The starting design is an 83-residue helical minibinder with no reliably predicted way of sitting on its target, a GTPase-associated adaptor domain-containing protein from Leptospira (possibly just one domain of it). All structures and binding effects here are computed, and none is an experimental measurement.

Target: MNSVRDITLNYFKLTFSRRLAIAEKFNLLEEEDIDQPDHERFRRVLSRAKERSLLREIDSEITIELQESYKE

Starting design: SFLTIREQVDLIIRKYTRGVRSGAFARPGRRERFARAHAEFVALGEEVVGSRRLAEAEKDRLIDELIALEATIIAAVRRAEAQ

Co-folded model of the target and the binder:
């Protein structure tokens, strides 16, 4: 599993729509975030992944999406 | 580049903050300008992570600054598209 810093940068390397799709896949978007700036929403997605012990899984998915983005 | 990584981040932040304020992301071509800005942010983020000279806390701070700047640009693009 990558470090939290590396996971954060890798998530940021994805396009906005891919970042959102991953957050939706893991149910890490919350209604309380609706009024927040987008960068805060993405930070909260990663923070919730950590709280819910999903960092290994989301790191794997981010890595797959990065590899797929290079093939396109 | 002859600039330190900190100086490069500062320049990118000033460049794109000025761009947002001047309407660069509100007029036609905004998605292409955003794509170029995003590519610059990714490249500089890689330089930050890979640096042997930056303290770990400073790496975290610089990445946070780049993410916040991108969010500002995204907001400007979205406002323009909603009109």
């Amino acid at each position: 599993m990558n470090s939290v810093r590396d996971i954060t940068l890798n998530y940021f390397k994805l396009t906005f729509s891919r970042r959102l799709a991953i957050a939706e896949k893991f149910n890490l978007l919350e209604e309380e975030d609706i009024d927040q700036p987008d960068h805060e929403r993405f930070r909260r997605v990663l923070s919730r992944a950590k709280e819910r012990s999903l960092l290994r899984e989301i790191d794997s998915e981010i890595t797959i999406e990065l590899q797929e983005s290079y093939k396109e | 580049s002859f600039l330190t990584i900190r100086e490069q981040v500062d320049l990118i932040i000033r460049k794109y903050t000025r761009g947002v304020r001047s309407g660069a992301f509100a007029r036609p071509g905004r998605r292409e300008r955003f794509a170029r800005a995003h590519a610059e942010f990714v490249a500089l983020g890689e330089e930050v992570v890979g640096s042997r000279r930056l303290a770990e806390a400073e790496k975290d701070r610089l990445i946070d600054e780049l993410i916040a700047l991108e969010a500002t640009i995204i907001a400007a693009v979205r406002r323009a598209e909603a009109q």

Each step alters the reference, meaning the best design so far.

## Step 1: Positions 56 and 68

Glutamate 56 to glycine and alanine 68 to arginine both fall in the binder's third helix, which has no trustworthy contacts yet. Would ordering this variant give us a better binder?

Prediction: Yes, a better binder, and it becomes the reference. Gly56 makes a backbone hydrogen bond to target Arg5, while Arg68 rests against target His39 and hydrogen-bonds to it. Two separate anchors may settle the helix, though either change could be responsible.

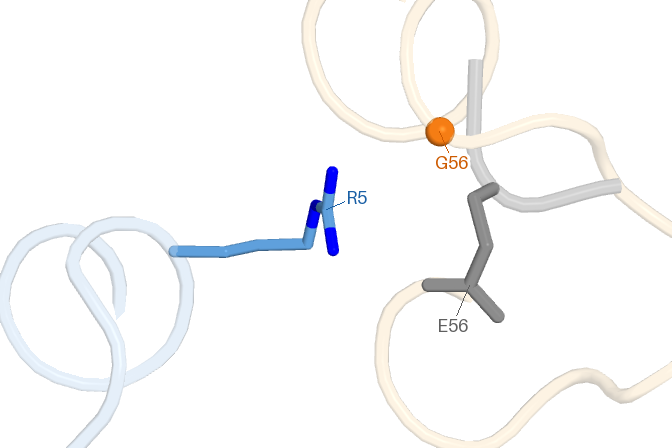
Glutamate 56 to glycine beside target Arg5, with the old residue gray, the new one orange and the target blue. Only one of the repeated predictions is pictured each time, with dashes for its possible hydrogen bonds; the description keeps to bonds found in a majority of the models.

## Step 2: Positions 12 and 45

Binder Ile12, in the first helix, has no consistent target contact, and Gly45, in the second, only grazes target Leu9. Is isoleucine 12 to leucine with glycine 45 to alanine an improvement or a regression?

Prediction: A large regression. The binder no longer docks convincingly. The added methyl may crowd the interface, or the leucine may disturb the binder's own packing.

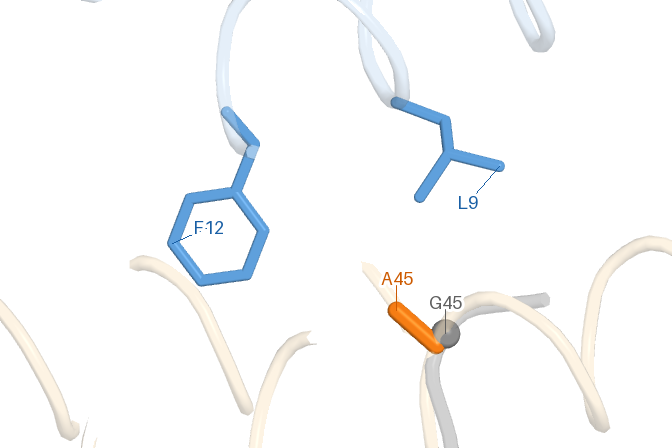
Glycine 45 to alanine near target Leu9 and Phe12.

## Step 3: Position 42

Val42, in the binder's second helix, leans on target Lys13. Is binding preserved after changing valine 42 to aspartate?

Prediction: No, it is sharply reduced, and no dependable pose remains. An acid beside a lysine sounds attractive, but valine probably meets the lysine's hydrocarbon stem, where a short, charged side chain would be costly to bury.

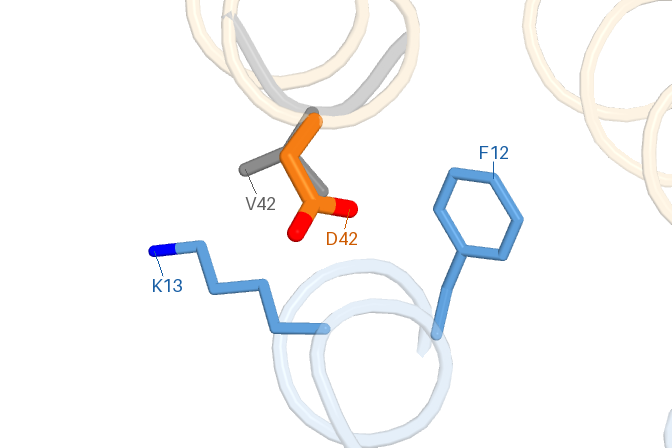
Valine 42 to aspartate, overlaid on the reference pose by target Phe12 and Lys13.

## Step 4: Positions 60 and 70

Binder Asp60 forms a salt bridge with target Arg5, and binder Glu70 forms another with target Arg19 while touching Phe12. Aspartate 60 to valine plus glutamate 70 to asparagine: gain, loss or wash?

Prediction: A heavy loss. The binder's placement becomes uncertain. Neutral replacements cannot supply either salt bridge, which is the likely cause, although their shares cannot be separated.

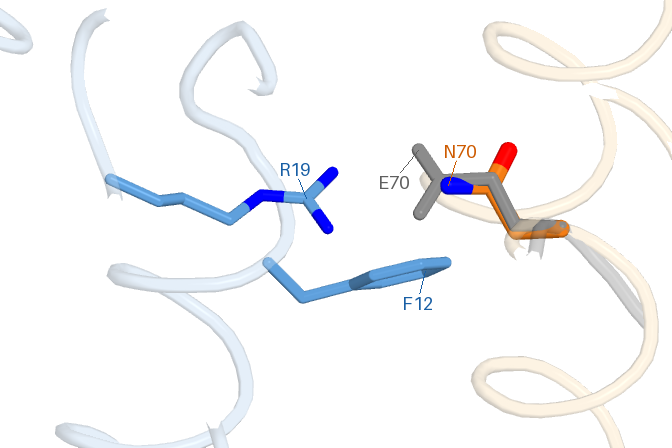
Glutamate 70 to asparagine, overlaid on the reference pose by target Phe12 and Arg19.

## Step 5: Positions 67 and 78

Binder Ile67 nestles against target Phe12 and His39, while binder Arg78 touches target Phe16 and pairs with Asp38. Would isoleucine 67 to valine with arginine 78 to leucine make a better binder?

Prediction: No, a much worse one, without a credible pose. Trimming a methyl group may loosen the aromatic packing, and leucine cannot replace arginine's salt bridge. Either could matter.

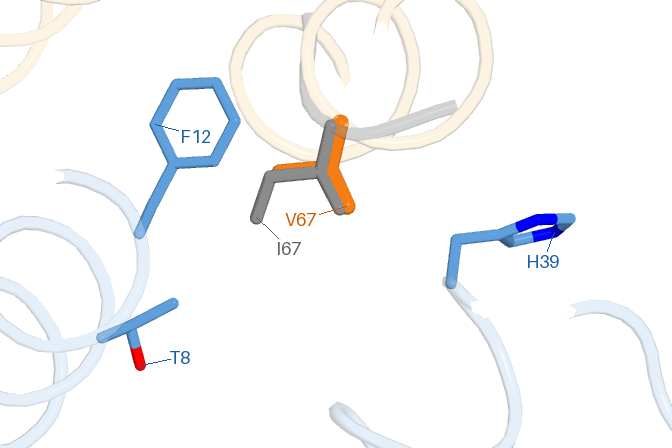
Isoleucine 67 to valine, overlaid on the reference pose among target Thr8, Phe12 and His39.

## Step 6: Positions 38 and 46

Binder His38 hydrogen-bonds to the backbone of target Phe12 and touches Lys13. Binder Glu46 lies against target Leu9 and Lys13, forming a salt bridge with the latter. Is histidine 38 to methionine with glutamate 46 to tyrosine an improvement or a regression?

Prediction: A severe regression, with no clear docking position. Both newcomers offer packing surface, but that probably cannot make up for a lost hydrogen bond donor and a lost negative charge.

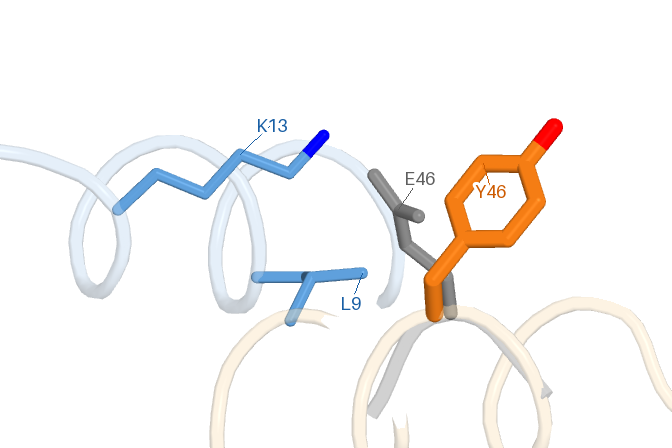
Glutamate 46 to tyrosine, overlaid on the reference pose by target Leu9 and Lys13.

## Step 7: Positions 56 and 60

The binder holds target Arg5 through Gly56's backbone hydrogen bond and Asp60's salt bridge. Does binding survive glycine 56 to asparagine with aspartate 60 to proline?

Prediction: No, it falls steeply, and the pose is unresolved. Proline removes the charge and, lacking a backbone NH, may also distort the third helix. Asparagine's own effect is unknown.

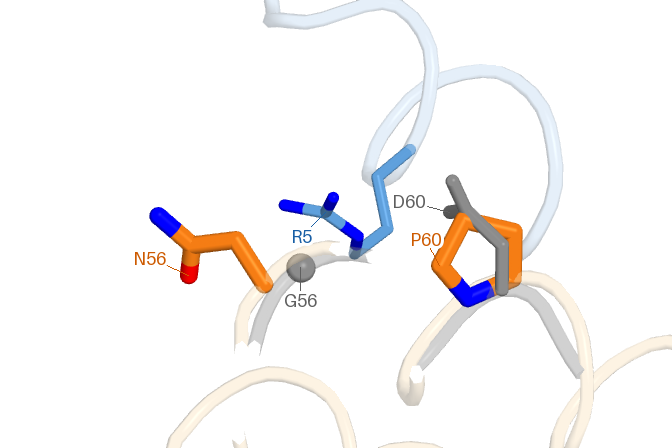
Glycine 56 to asparagine and aspartate 60 to proline, overlaid on the reference pose by target Arg5.

## Step 8: Another pairing at 56 and 60

The same two partners of target Arg5 now change differently, glycine 56 to proline and aspartate 60 to histidine. Gain, loss or wash?

Prediction: A large loss, leaving no reliable pose. Proline constrains the backbone, and histidine offers arginine no negative charge. Steps 4, 7 and 8 all remove Asp60, which suggests that the acid matters, though none changes it alone.

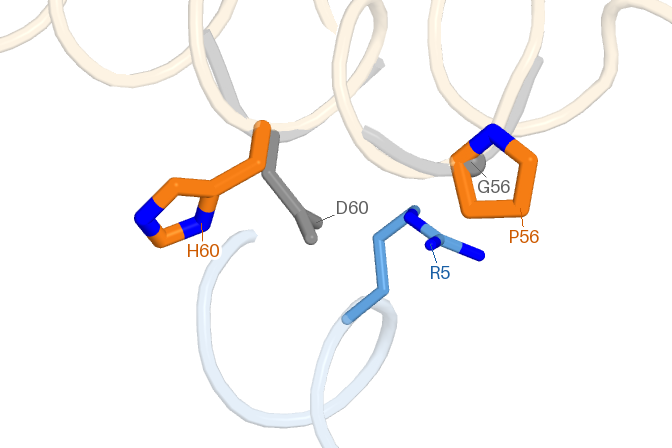
Glycine 56 to proline and aspartate 60 to histidine, overlaid on the reference pose by target Arg5.

## Step 9: Position 71

Ala71, in the binder's third helix, sits against target His39. Would alanine 71 to serine give us a better binder?

Prediction: Yes, a far better one, and it is the new reference. Ser71 keeps that packing and adds hydrogen bonds to the backbone of target Asp38 and His39, and to the His39 side chain. Binder Val42 also picks up target Phe12. The hydroxyl seems small enough to fit while satisfying polar groups that a methyl cannot.

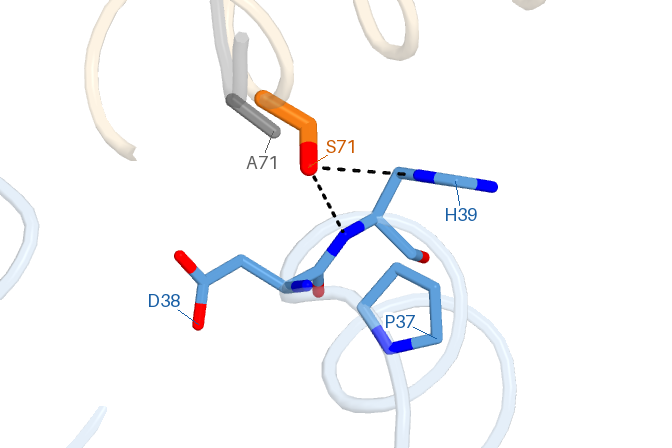
Alanine 71 to serine beside target Pro37, Asp38 and His39.

## Step 10: Positions 38 and 63

Binder His38 now touches target Phe12 and Lys13 and bonds to the Phe12 backbone, while binder Ile63 rests on target Arg5. Is histidine 38 to lysine with isoleucine 63 to leucine an improvement or a regression?

Prediction: A large improvement, and both changes carry forward. Lys38 keeps histidine's contacts and adds a hydrogen bond to the backbone of target Leu14, despite approaching the target's like-charged Arg19. Leu63 packs against target Thr8 and Leu9 instead of Arg5.

Binder Leu66, Ile67 and Ser71 gain packing with target Phe12, Phe42 and Asp38 respectively, while binder Val42 lets go of Phe12. Lysine's reach, leucine's shape or both may seat the helices more snugly.

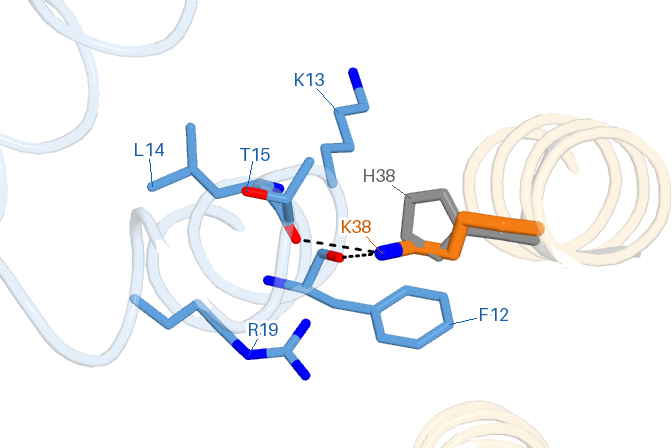
Histidine 38 to lysine among target Phe12, Lys13, Leu14 and Arg19.

## Step 11: Positions 22 and 74

Binder Ser22, in the first helix, makes no lasting target contact, and binder Ile74 touches target Asp38. Is binding preserved with serine 22 to arginine and isoleucine 74 to leucine?

Prediction: Yes, essentially preserved, so the reference stays. Arg22 finds no steady partner either, and Leu74 turns to target Phe16, apparently an even trade.

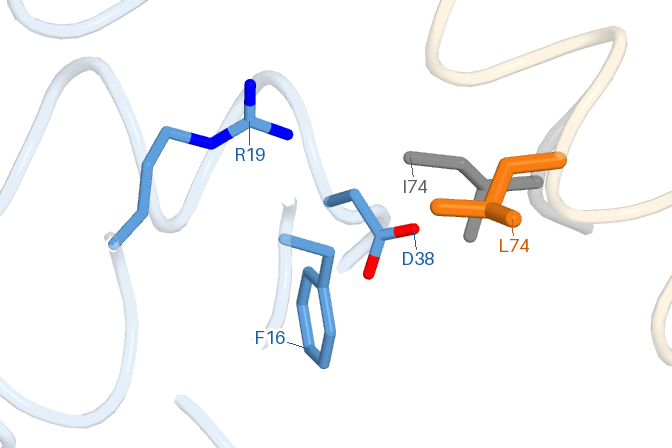
Isoleucine 74 to leucine near target Phe16, Arg19 and Asp38.

## Step 12: Position 66

Leu66, in the binder's third helix, presses against target Phe12. A quick check on leucine 66 to tryptophan: gain, loss or wash?

Prediction: A big loss. Trp66 reaches both Leu9 and Phe12 on the target, and binder Asp64 gains a salt bridge with target Arg43. However, binder Lys38 and Phe41 lose their packing against Phe12, and binder Leu63 loses Leu9. The bulky ring seems to displace neighbors that already fit well.

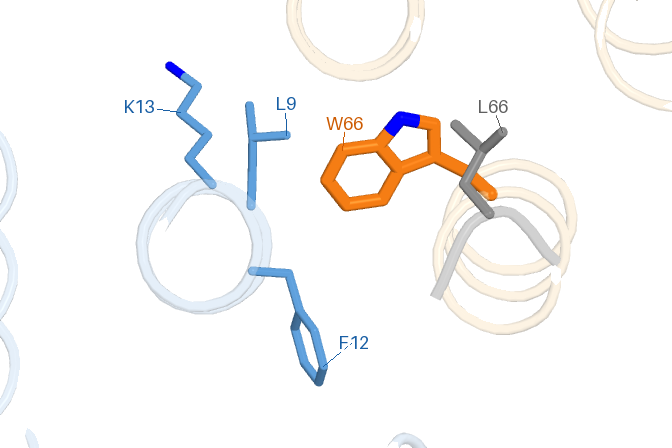
Leucine 66 to tryptophan beside target Leu9, Phe12 and Lys13.

## Step 13: Positions 66 and 71

Binder Leu66 meets target Phe12, and binder Ser71 hydrogen-bonds to target Asp38 and His39. Would leucine 66 to isoleucine with serine 71 to arginine be a better binder to order?

Prediction: No, a far worse one, with no settled pose. Arginine is probably too large for serine's niche, although isoleucine's branching near the backbone could also hurt.

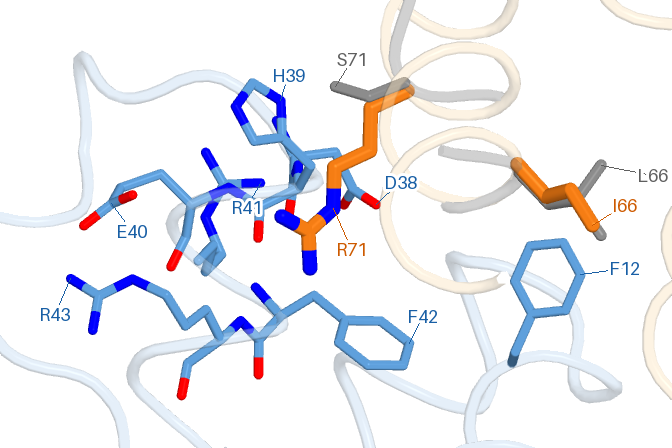
Serine 71 to arginine and leucine 66 to isoleucine, overlaid on the reference pose by target Phe12 and Asp38 through Arg43.

## Step 14: Position 68

Binder Arg68 lies against target His39 and hydrogen-bonds to it. Is arginine 68 to histidine an improvement or a regression?

Prediction: Neither; it performs on par, and the reference keeps arginine. His68 makes both kinds of contact, suggesting that arginine's length and full charge are dispensable here.

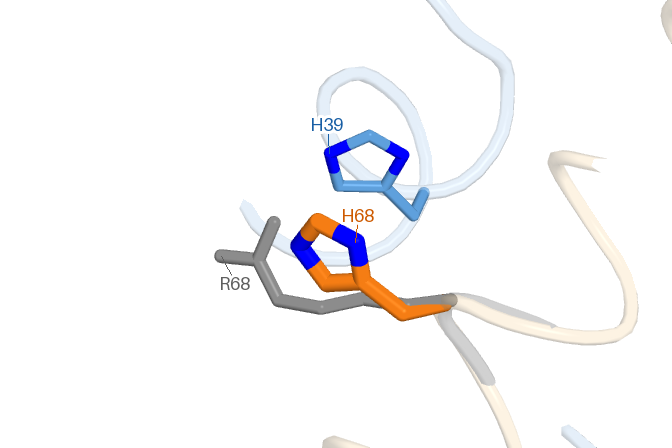
Arginine 68 to histidine beside target His39.

## Step 15: Position 74

Binder Ile74 still rests on target Asp38. Does binding hold up with isoleucine 74 to leucine alone?

Prediction: Yes, it is about the same, and the reference is unchanged. Leu74 again swaps Asp38 for target Phe16. This implies that the two changes in step 11 are each roughly neutral.

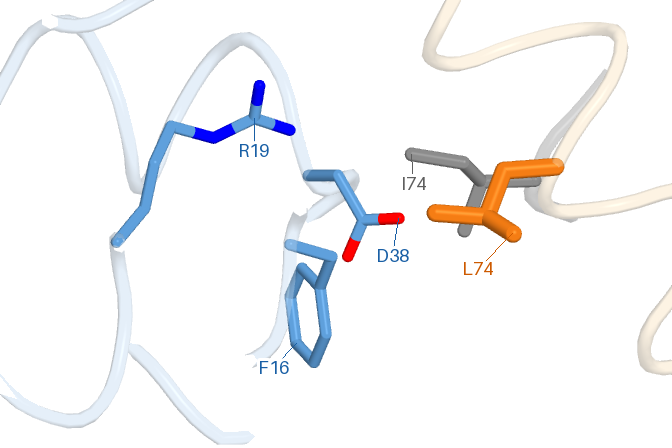
Isoleucine 74 to leucine on its own, with target Phe16, Arg19 and Asp38.

## Step 16: Positions 60 and 66

Binder Asp60 pairs with target Arg5, and binder Leu66 helps cover target Phe12. Aspartate 60 to leucine plus leucine 66 to alanine: gain, loss or wash?

Prediction: A major loss, and the binder cannot be placed with confidence. Both replacements suit a helix, so the likelier trouble is the missing salt bridge, a gap beside Phe12, or both.

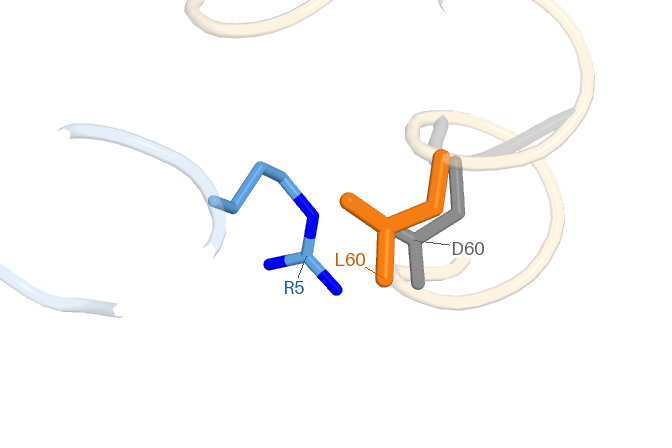
Aspartate 60 to leucine, overlaid on the reference pose by target Arg5.

## Step 17: Position 49

Val49, in the binder's second helix, touches target Arg5 and Leu9. Would valine 49 to alanine give us a better binder?

Prediction: No, a much worse one. Ala49 has no stable target contact, the binder shifts, and its Leu63 loses target Thr8 and Leu9. Valine's two extra methyl groups appear to brace the surrounding interface.

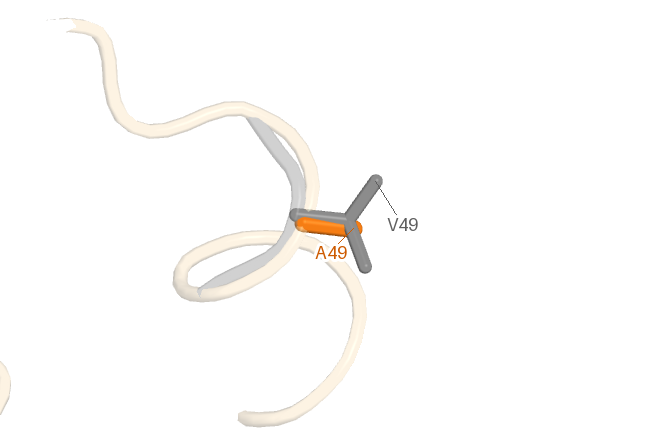
Valine 49 to alanine, with the reference binder overlaid on the new pose.

## What this target wants

The best design overall comes from step 10 and is predicted to bind far better than the start, with a confidently modelled interface. It carries Lys38, Gly56, Leu63, Arg68 and Ser71.

Final design: SFLTIREQVDLIIRKYTRGVRSGAFARPGRRERFARAKAEFVALGEEVVGSRRLAGAEKDRLLDELIRLESTIIAAVRRAEAQ

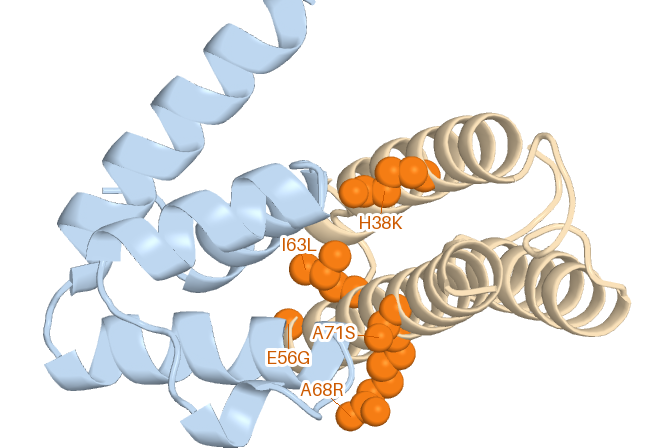
The final complex, with the target pale blue, the binder pale orange and side chains that differ from the start as orange spheres.

The predictions favor a closely fitted hydrophobic center on the binder's second and third helices. Binder Phe41, Leu66 and Ile67 surround target Phe12, binder Val49 and Leu63 cover target Leu9, and binder Val42 meets target Lys13.

Around that center, they favor matched polar groups. Acids at binder positions 46, 60 and 70 pair with target Lys13, Arg5 and Arg19, and a small hydroxyl at 71 bonds to target Asp38 and His39, the clearest benefit from a single change. Binder Lys38 and Gly56 add hydrogen bonds involving backbone, though they, like the acids, are only tested alongside other changes. Position 68 accepts arginine or histidine, and 74 accepts isoleucine or leucine.

The predictions argue against aspartate at 42, tryptophan at 66 and shrinking 49. On the less direct evidence of paired changes, they also disfavor removing the acids, putting proline in the third helix and crowding position 71.